User: I want to learn what makes a small binder better against one target: ADP-ribosyl cyclase/cyclic ADP-ribose hydrolase from the fabids, a group of plants. The sequence may be just one domain of it.

Target sequence: MATKTFSSSSSSSRKYDVFLSFRGDDTRLSFTDHLYKSLSDKGIYTFRDDKKLEKGKDVAPELLKAIEESRFAIVIFSKDYASSTWCLVELANIVECKKELGLIVLPVFYHVEVEDVKERTWEFGKAFSKHYKTDSEDDMRKVKEWREALTEVASSIEG

Starting binder, 88 residues: MEKIYTPEEVEEILNNENMSVEEKLEILLEAAKSGRITDEGAEKAYEITKERLAKLFANFNKDSLFAQIQFLELGLEVHKRQEEKKKR

Modelled complex:
Amino acid sequence: MATKTFSSSSSSSRKYDVFLSFRGDDTRLSFTDHLYKSLSDKGIYTFRDDKKLEKGKDVAPELLKAIEESRFAIVIFSKDYASSTWCLVELANIVECKKELGLIVLPVFYHVEVEDVKERTWEFGKAFSKHYKTDSEDDMRKVKEWREALTEVASSIEG
Amino acid sequence: MEKIYTPEEVEEILNNENMSVEEKLEILLEAAKSGRITDEGAEKAYEITKERLAKLFANFNKDSLFAQIQFLELGLEVHKRQEEKKKR
């Protein structure tokens, strides 16, 4: 009768083919929508995080689970990507899944240069710099983690 | 006439400068879906596809989106095949 998701074995299941990580304000309506539609048209099961501007909220556990259940992550770096705490928390989790679960990460540099992401320079660096203005030790540890994640992903394409 | 692709033949196809990206991917995607590729050939396709996907997406151009999606299709098919082999 019912599809028993509860009765699935303990083996991991990859619920999504692709996880999309992006800053909606930079890429909405044209690039990300076109990419998502193209993936969907090919039957590529894609998670697109449409939640965006919810102040004071932690990243939803559902989002973190979707990252863990994906085969590939496409990360769209755009000029204001690094200004978003949500995007950076997401990226840190993507990098963890890359290291621990074999998630394959495909960075896209949308109107930003690879070196700008890697080194946090120019407009990308300005967006990231807002996080340097915190005095909390916990926040400084997060900023270090985010910096390392940006460098890890941007450096992954250098062969 | 049913050719089964070895790792050497997979690499030869993917590196063939006289074939379009579309031709390469059509051949290999069909082979992977139909099981007409050796286990070692599938592993070679996966390794090359991963490397090229990352570079292709990093150098994104709206005009190349079709090829990016085709490469991703191949990568997904081979990745699923390798997961099933490991989980056996």
């Amino acid at each position: 009768m019912a599809t028993k998701t509860f009765s699935s074995s303990s083996s991991s299941s990859r619920k999504y083919d692709v996880f999309l990580s992006f800053r909606g304000d930079d890429t909405r309506l044209s690039f990300t929508d076109h990419l998502y539609k193209s993936l969907s048209d090919k039957g590529i099961y894609t998670f697109r995080d449409d939640k965006k501007l919810e102040k004071g909220k932690d990243v939803a556990p559902e989002l973190l689970k979707a990252i863990e259940e994906s085969r590939f992550a496409i990360v769209i770096f755009s000029k204001d990507y690094a200004s978003s705490t949500w995007c950076l928390v997401e990226l840190a989790n993507i990098v963890e899944c890359k290291k621990e679960l074999g998630l394959i990460v495909l960075p896209v540099f949308y109107h930003v240069e690879v070196e700008d992401v890697k080194e946090r320079t120019w407009e990308f660096g300005k967006a990231f710099s807002k996080h340097y203005k915190t005095d909390s030790e916990d926040d400084m540890r997060k900023v270090k983690e985010w910096r390392e994640a940006l460098t890890e992903v941007a450096s992954s394409i250098e062969g | 006439m049913e050719k089964i692709y070895t790792p050497e033949e997979v690499e030869e196809i993917l590196n063939n400068e006289n074939m379009s990206v579309e031709e390469k991917l059509e051949i290999l995607l069909e082979a992977a879906k139909s099981g007409r590729i050796t286990d070692e050939g599938a592993e070679k396709a996966y390794e090359i596809t991963k490397e090229r996907l990352a570079k292709l997406f990093a150098n994104f151009n709206k005009d190349s989106l079709f090829a990016q999606i085709q490469f991703l299709e191949l990568g997904l098919e081979v990745h699923k095949r390798q997961e099933e082999k490991k989980k056996r």

How does the starting design sit?

Model: Two binder helices do most of the work. On the third, Tyr46 and Lys50 lie against the target's Ile104, while Leu53 and Phe57 cover a greasy patch including Phe72, Leu106 and Val108. Ala58 shares a backbone hydrogen bond with the target's Pro107 and nestles by Phe109 and Ile157. Phe60, in the loop that follows, meets Phe31 and Val108. On the fourth helix, Ile69, Leu72 and Leu76 continue the greasy surface, reaching Leu39, Ile44 and Phe72. Then come polar partners: His79 with Arg71, Lys80 with Asp17, and Glu83 with Arg14 and Arg71. Structures and binding effects here are all computed, and no experiment has tested them.

User: Take glycine in place of Ala54, valine in place of Ala58, isoleucine in place of Phe60 and tyrosine in place of Lys80. What happens?

Model: Ala54 only grazes the target's Leu106, Pro107 and Ile157; the other three have the contacts just described. This variant is predicted to bind much worse, so the starting design remains the best design so far. The model finds no reliable placement for it, leaving no new contacts to read. Tyrosine can't keep Lys80's charge pairing with the target's Asp17, which may contribute, but four edits arrive together and none can be singled out.

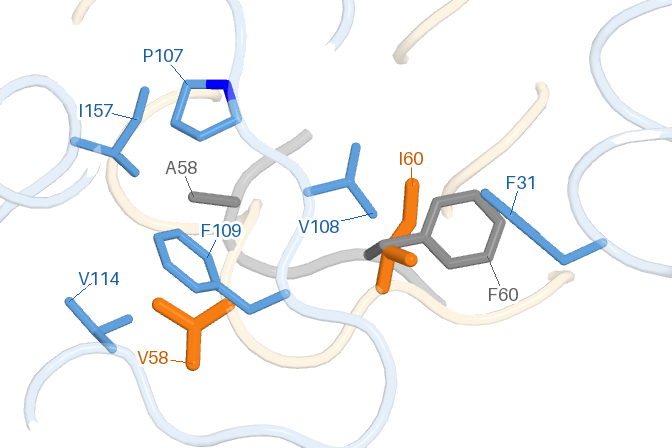
Valine in place of Ala58 and isoleucine in place of Phe60, with old side chains gray, new ones orange, and the target's Phe31, Pro107, Val108, Phe109, Val114 and Ile157 blue. The close-ups each come from a single predicted structure, whose polar contacts are dashed; the text goes by what most predictions agree on, which may be fewer bonds.

User: Next, lysine in place of Ala54 and isoleucine in place of Leu76?

Model: Ala54 has only those light touches, while Leu76 packs against the target's Asp17, Ile44, Arg71 and Phe72. The modelled interaction gets much stronger, and both edits carry forward. Lys54 still makes only light contacts, now also with Val105 and Ser156. Ile76 keeps Asp17, Ile44 and Phe72 but gives up Arg71, and the binder's Lys80 loses its salt bridge with Asp17. These contacts don't explain so large a gain.

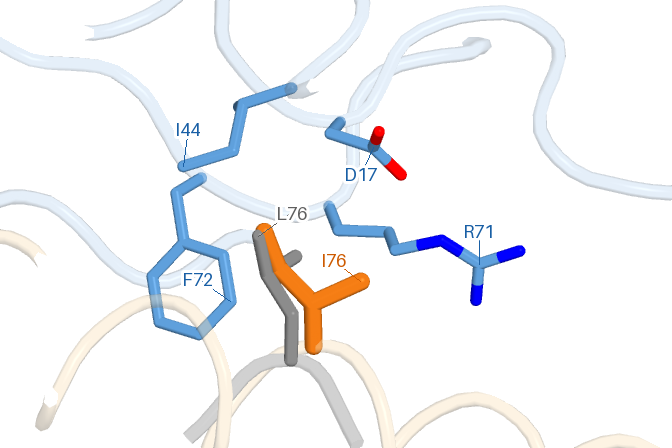
Isoleucine in place of Leu76, near the target's Asp17, Ile44, Arg71 and Phe72.

User: On that design, try aspartate in place of Gly35 and aspartate in place of His79.

Model: Gly35 has no steady target contact; His79 packs on the target's Arg14 and Arg71 and hydrogen-bonds to Arg71. The calculation sees essentially no change, so neither edit is kept. Asp35 still touches nothing, while Asp79 forms salt bridges with both arginines, as its negative charge would suggest. Elsewhere, Phe60 loses Val108 and Glu83 loses its salt bridge with Arg14, which may offset that gain.

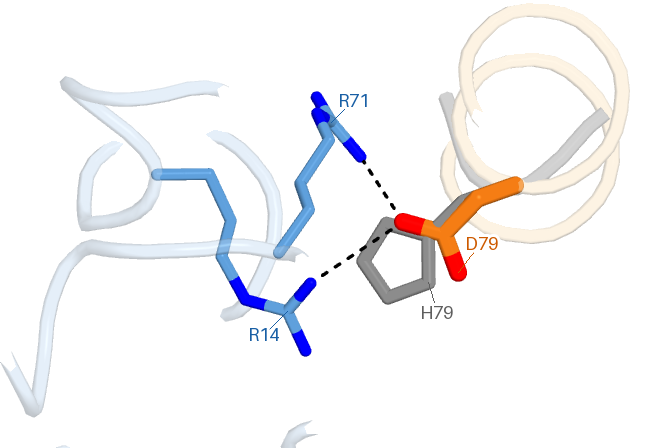
Aspartate in place of His79, near the target's Arg14 and Arg71.

User: What about phenylalanine in place of Tyr46, phenylalanine in place of Lys50, tyrosine in place of Phe57 and tyrosine in place of Lys80?

Model: Tyr46 lightly touches the target's Ile104 and Lys50 packs on it. Phe57 sits against Ile74, Leu106 and Val108, and Lys80 lies along Arg71 despite their like charges. This variant is strongly disfavored by the calculation, and the best design so far stands. Again the model gives no dependable placement. Tyr57 would bring a polar hydroxyl to a greasy patch, a plausible cost, though the four edits can't be separated.

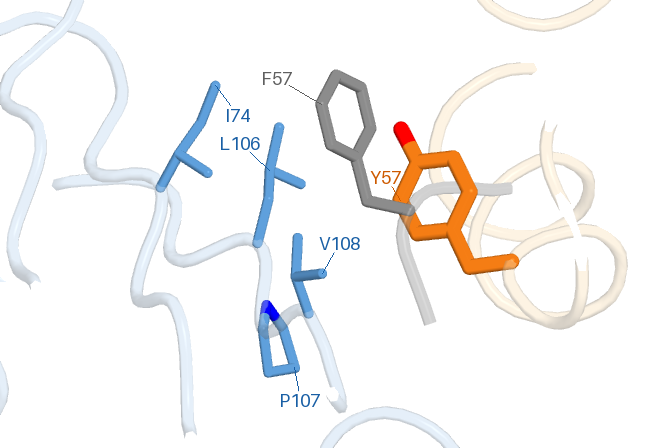
Tyrosine in place of Phe57, the variant laid onto the earlier design's pose, with the target's Ile74, Leu106, Pro107 and Val108.

User: And arginine in place of Phe60 with phenylalanine in place of Leu72?

Model: Phe60 packs on the target's Phe31 and Val108, and Leu72 on Ile44 and Phe72. The pair is predicted to bind far more weakly, and neither edit is kept. No trustworthy new contacts emerge. Arg60 would set a positive charge against greasy neighbors, a likely penalty, but the larger ring at position 72 could also be at fault.

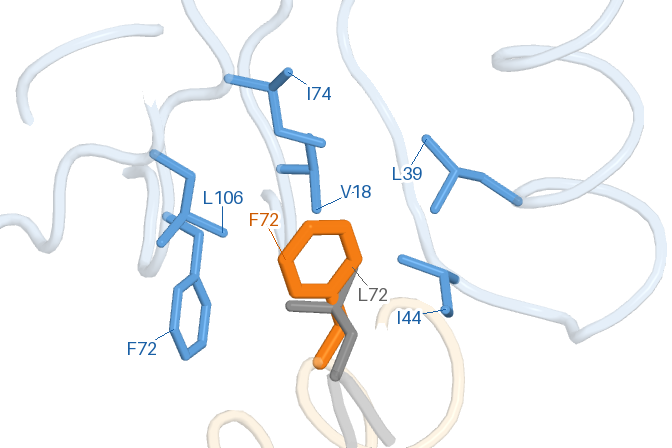
Phenylalanine in place of Leu72, the variant laid onto the earlier design's pose, with the target's Val18, Leu39, Ile44, Phe72, Ile74 and Leu106.

User: Now glutamate in place of Ala58, aspartate in place of Leu72 and aspartate in place of Glu83.

Model: Ala58 holds its backbone hydrogen bond with the target's Pro107 and packs on Phe109 and Ile157. Leu72 fills the space by Ile44 and Phe72, and Glu83 has salt bridges with Arg14 and Arg71. The modelled interaction gets far weaker, so the best design so far is unchanged. The placement is too uncertain to read contacts from. Acids at 58 and 72 would face largely greasy surroundings, which probably hurts; the shares of the three edits are unknown.

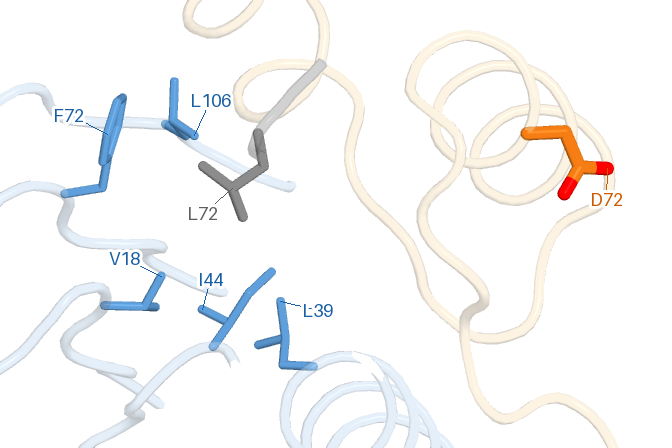
Aspartate in place of Leu72, the variant laid onto the earlier design's pose, with the target's Val18, Leu39, Ile44, Phe72 and Leu106.

User: Suppose isoleucine goes in place of Lys50 and tyrosine in place of Leu53.

Model: Lys50 packs on the target's Ile104, and Leu53 on Phe72 and Leu106. The calculation predicts much worse binding, and both edits are dropped. Ile50 now only brushes Phe72 and Leu106, and Tyr53 only brushes Leu106, Pro107 and Val108. Lys54 gains Ile157 and His79 gains Ile104, but Phe57 loses Ile74 and Leu106, and Ala58 loses its backbone hydrogen bond. Perhaps the bulkier Tyr53 disturbs its neighbors, though Ile50 may share the blame.

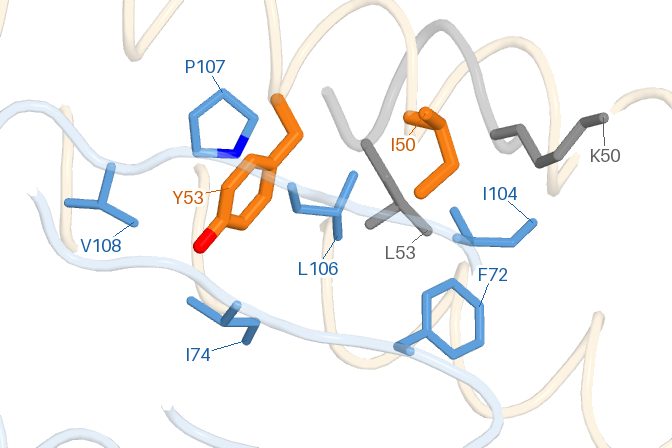
Tyrosine in place of Leu53 and isoleucine in place of Lys50, near the target's Phe72, Ile74, Ile104, Leu106, Pro107 and Val108.

User: Then glutamine in place of Glu51, alanine in place of Leu65 and valine in place of Ile69?

Model: Glu51 barely reaches the target's Gly159, Leu65 packs on His34, and Ile69 on Leu39 and Lys42. This variant is predicted to bind about equally well, so the best design so far stays. Gln51 makes only faint contacts, Ala65 just grazes His34, and Val69 keeps its partners and adds Ser38. Phe60 swaps Val108 for Leu35, and His79 gains Ile104. Valine is still greasy, which may be why position 69 tolerates it.

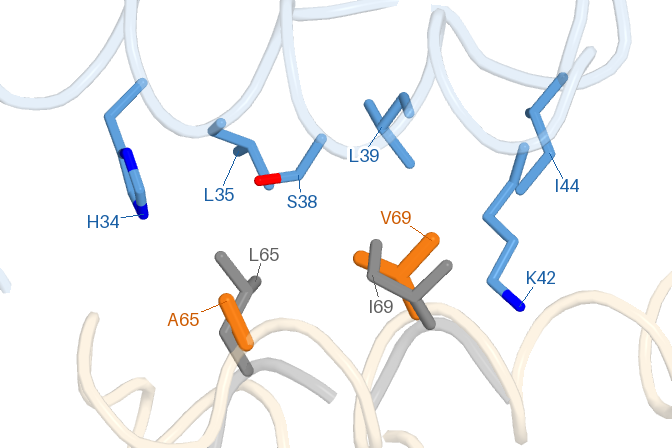
Valine in place of Ile69 and alanine in place of Leu65, near the target's His34, Leu35, Ser38, Leu39, Lys42 and Ile44.

User: How about tyrosine in place of Phe66 and asparagine in place of Leu72?

Model: Phe66 only skims the target's Lys42; Leu72 packs on Ile44 and Phe72. The pair is predicted to bind much more weakly and isn't kept. The binder takes up a different pose, where Asn72 hydrogen-bonds to Ser38 and to the backbone of His34 and packs on Leu35, while Tyr66 lightly touches Leu106. Polar asparagine is probably a poor stand-in for leucine beside Ile44 and Phe72, though Tyr66 came with it.

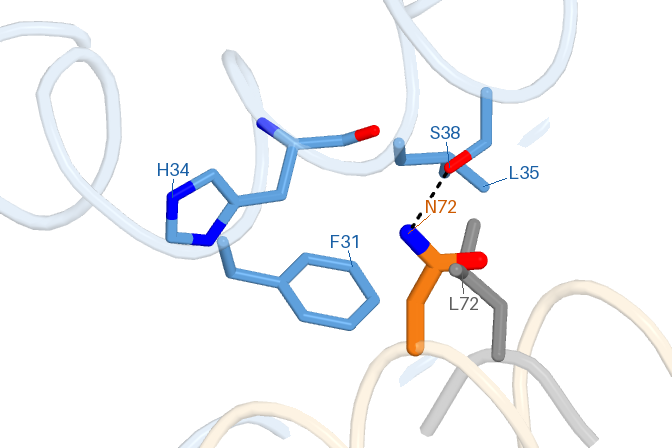
Asparagine in place of Leu72, the old binder laid onto the new pose, with the target's Phe31, His34, Leu35 and Ser38.

User: Try proline in place of Asn61, glutamate in place of Phe66 and arginine in place of Lys86.

Model: Of the three, only Phe66 touches the target, and only faintly, at Lys42. The calculation favors this variant, and all three edits carry forward. None of the new residues makes a steady target contact. Instead, Leu65 gains packing on Leu35 and Ile69 on Ser38. Those small gains may help, but the contacts don't show which edit matters.

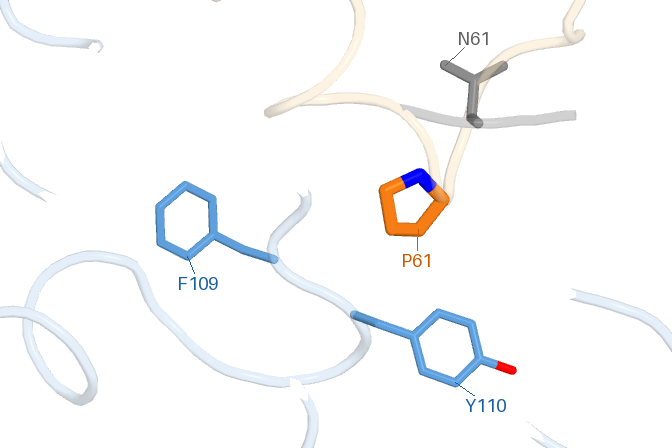
Proline in place of Asn61, near the target's Phe109 and Tyr110.

User: From there, leucine in place of Glu51 and threonine in place of Ala58?

Model: Glu51 hardly meets the target's Gly159, whereas Ala58 has its backbone hydrogen bond with Pro107 and packs on Phe109 and Ile157. Predicted binding becomes far worse, so both edits are left out. The pose shifts: Thr58 only grazes Phe109 and Val114, and Leu51 touches nothing. Lys54, Phe60 and His79 pick up Ile157, Tyr110 and Ile104, but Leu53 loses Phe72, Phe57 loses Leu106 and His79 loses Arg14. Threonine's extra bulk may not suit this spot, though Leu51 isn't ruled out.

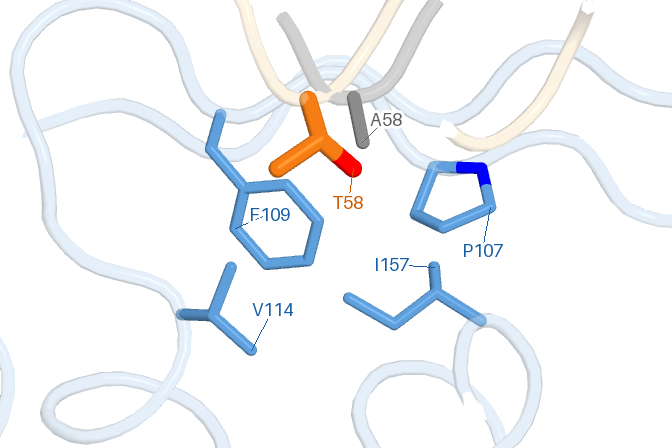
Threonine in place of Ala58, near the target's Pro107, Phe109, Val114 and Ile157.

User: What if valine replaces Tyr46 and leucine returns in place of Ile76?

Model: Tyr46 packs on the target's Ile104, and Ile76 on Asp17, Ile44 and Phe72. This variant is predicted to bind worse, and the best design so far remains. Leu76 regains Arg71, Lys80 recovers its salt bridge with Asp17, and Lys54 hydrogen-bonds to the backbone of Ser156. Yet Val46 has no steady target contact and His79 loses Arg14. Valine is smaller than tyrosine, which may explain the lost Ile104 contact, but the blame can't be divided.

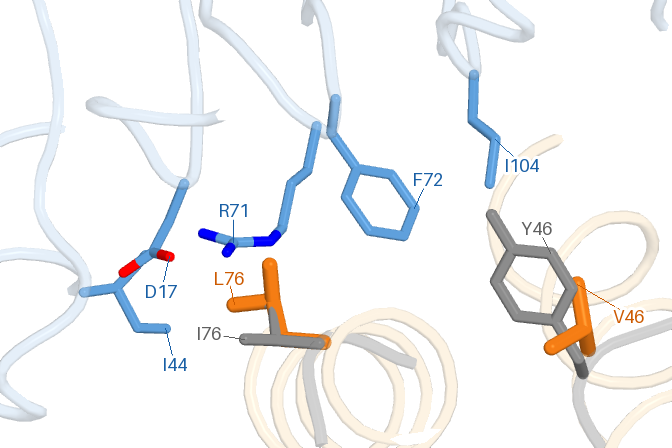
Leucine in place of Ile76 and valine in place of Tyr46, near the target's Asp17, Ile44, Arg71, Phe72 and Ile104.

User: Next, glutamate in place of Leu65, with aspartate again in place of His79.

Model: Leu65 packs on the target's His34 and Leu35; His79 packs on Arg14 and Arg71 and hydrogen-bonds to Arg71. The modelled interaction is practically unchanged, so neither edit is adopted. Glu65 hydrogen-bonds to His34 and Ser38 and still packs on His34, but loses Leu35. Asp79 forms a salt bridge with Arg71, and Ile69 loses Ser38. Polar contacts may simply be replacing greasy ones at similar value.

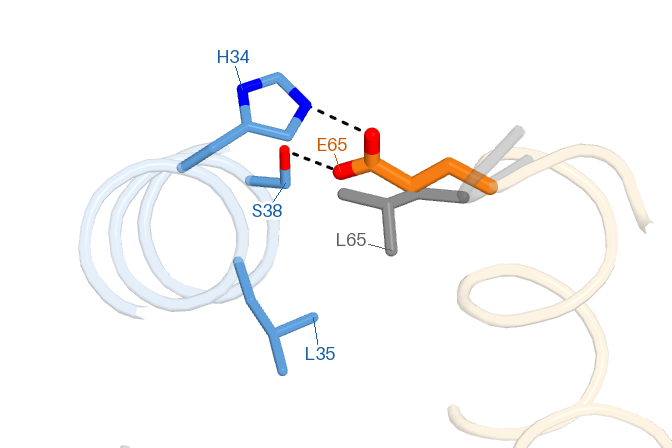
Glutamate in place of Leu65, near the target's His34, Leu35 and Ser38.

User: And lysine in place of Glu51, glycine in place of Ser64, glutamine in place of Glu73 and aspartate in place of His79, all together?

Model: Glu51 faintly touches the target's Gly159, Ser64 touches nothing steadily, Glu73 grazes Lys42 and Ile44, and His79 has its Arg14 and Arg71 contacts. This variant is predicted to bind more tightly, and all four edits carry forward. Lys51 and Gly64 make no steady contact, Gln73 packs on Ile44, and Asp79 has a salt bridge with Arg71. Uncharged glutamine may sit more easily by Ile44, but no single edit earns the credit.

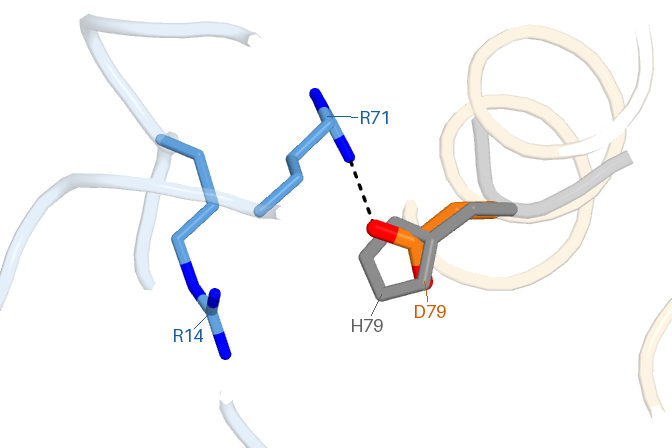
Aspartate in place of His79, near the target's Arg14 and Arg71.

User: Consider alanine in place of Leu25 and glutamate in place of Ser34.

Model: Both lie on the binder's second helix, without steady target contact. Even so, the calculation disfavors the variant, and neither edit is kept. The new residues touch nothing on the target either; the one listed change is that Leu72 loses Val18. Shrinking Leu25 might loosen the binder itself, but the contacts can't confirm that.

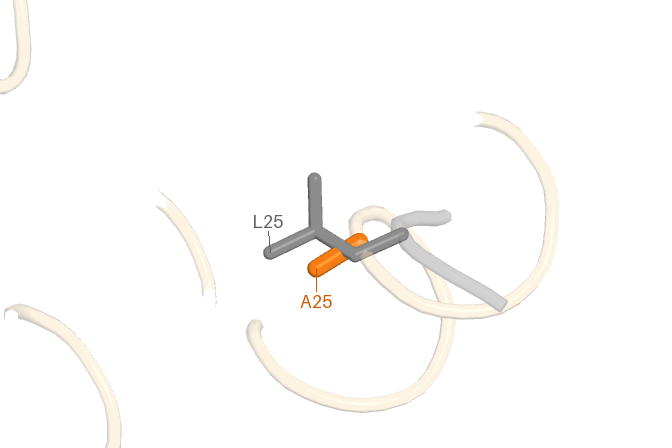
Alanine in place of Leu25, with no target residue close enough to be drawn.

User: Finally, lysine in place of Tyr46 and glutamate in place of Leu65?

Model: Tyr46 lightly touches the target's Phe72 and Ile104, and Leu65 packs on His34 and Leu35. The variant is predicted to bind worse, so the best design so far stays. Lys46 only grazes Ile104, and Glu65 has no steady contact this time. Ile69 trades Ser38 for Leu39, Leu72 loses Val18, and Glu83 gains a hydrogen bond to the backbone of Arg14. Two charged side chains in place of greasier ones probably cost packing, in shares unknown.

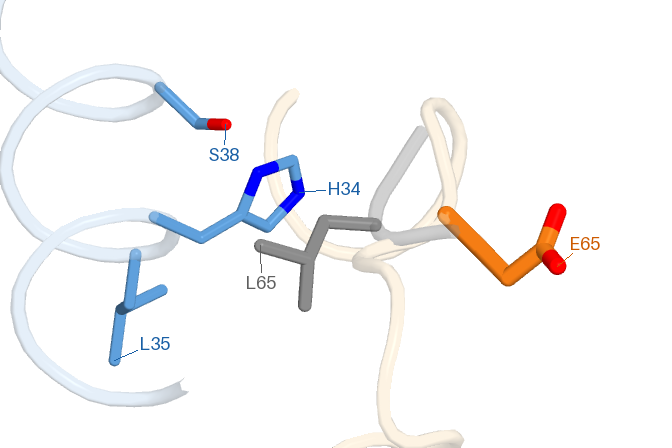
Glutamate in place of Leu65, near the target's His34, Leu35 and Ser38.

User: Which design comes out on top, and what does this target want from a binder?

Model: The overall best is the one carrying Lys51, Lys54, Pro61, Gly64, Glu66, Gln73, Ile76, Asp79 and Arg86. It is predicted to bind far better than the start.

Final design: MEKIYTPEEVEEILNNENMSVEEKLEILLEAAKSGRITDEGAEKAYEITKKRLKKLFANFPKDGLEAQIQFLQLGIEVDKRQEEKRKR

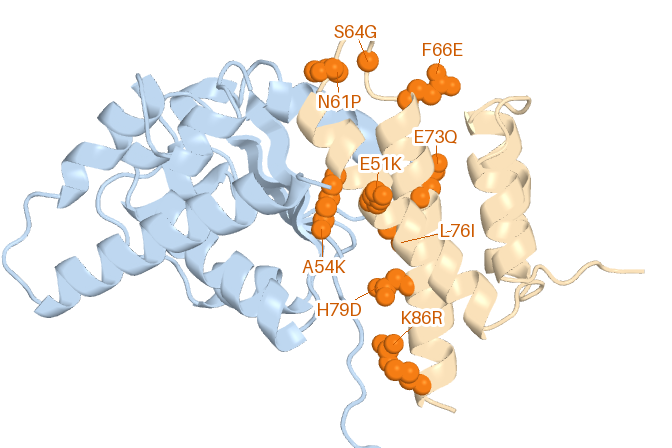
The whole final complex, target pale blue and binder pale orange, with side chains that differ from the start as orange spheres.

The predictions favor a greasy core: Leu53, Phe57, Phe60 and Leu72 against the target's Phe31, Ile44, Phe72, Leu106 and Val108. Every replacement tried at these positions came in a variant predicted to be much worse, so avoid polar or charged groups there, and don't assume another aromatic will fit. Keep position 58 small: valine, glutamate and threonine all came with large losses. Tyr46 and Lys50 also look worth keeping beside Ile104.

Position 69 accepts isoleucine or valine. Position 65 is more forgiving, though leucine remains in the best design. Isoleucine at 76 came with a large gain, and the return to leucine with a loss, each time alongside another edit. Toward the end of the fourth helix, acids suit the target's Arg71: Glu83 stays, and Asp79 pairs with it repeatedly, though histidine there seems about as good. Keep Lys80 rather than tyrosine, even though its salt bridge with Asp17 seems dispensable. Because most edits came in groups, these are leanings to test one at a time.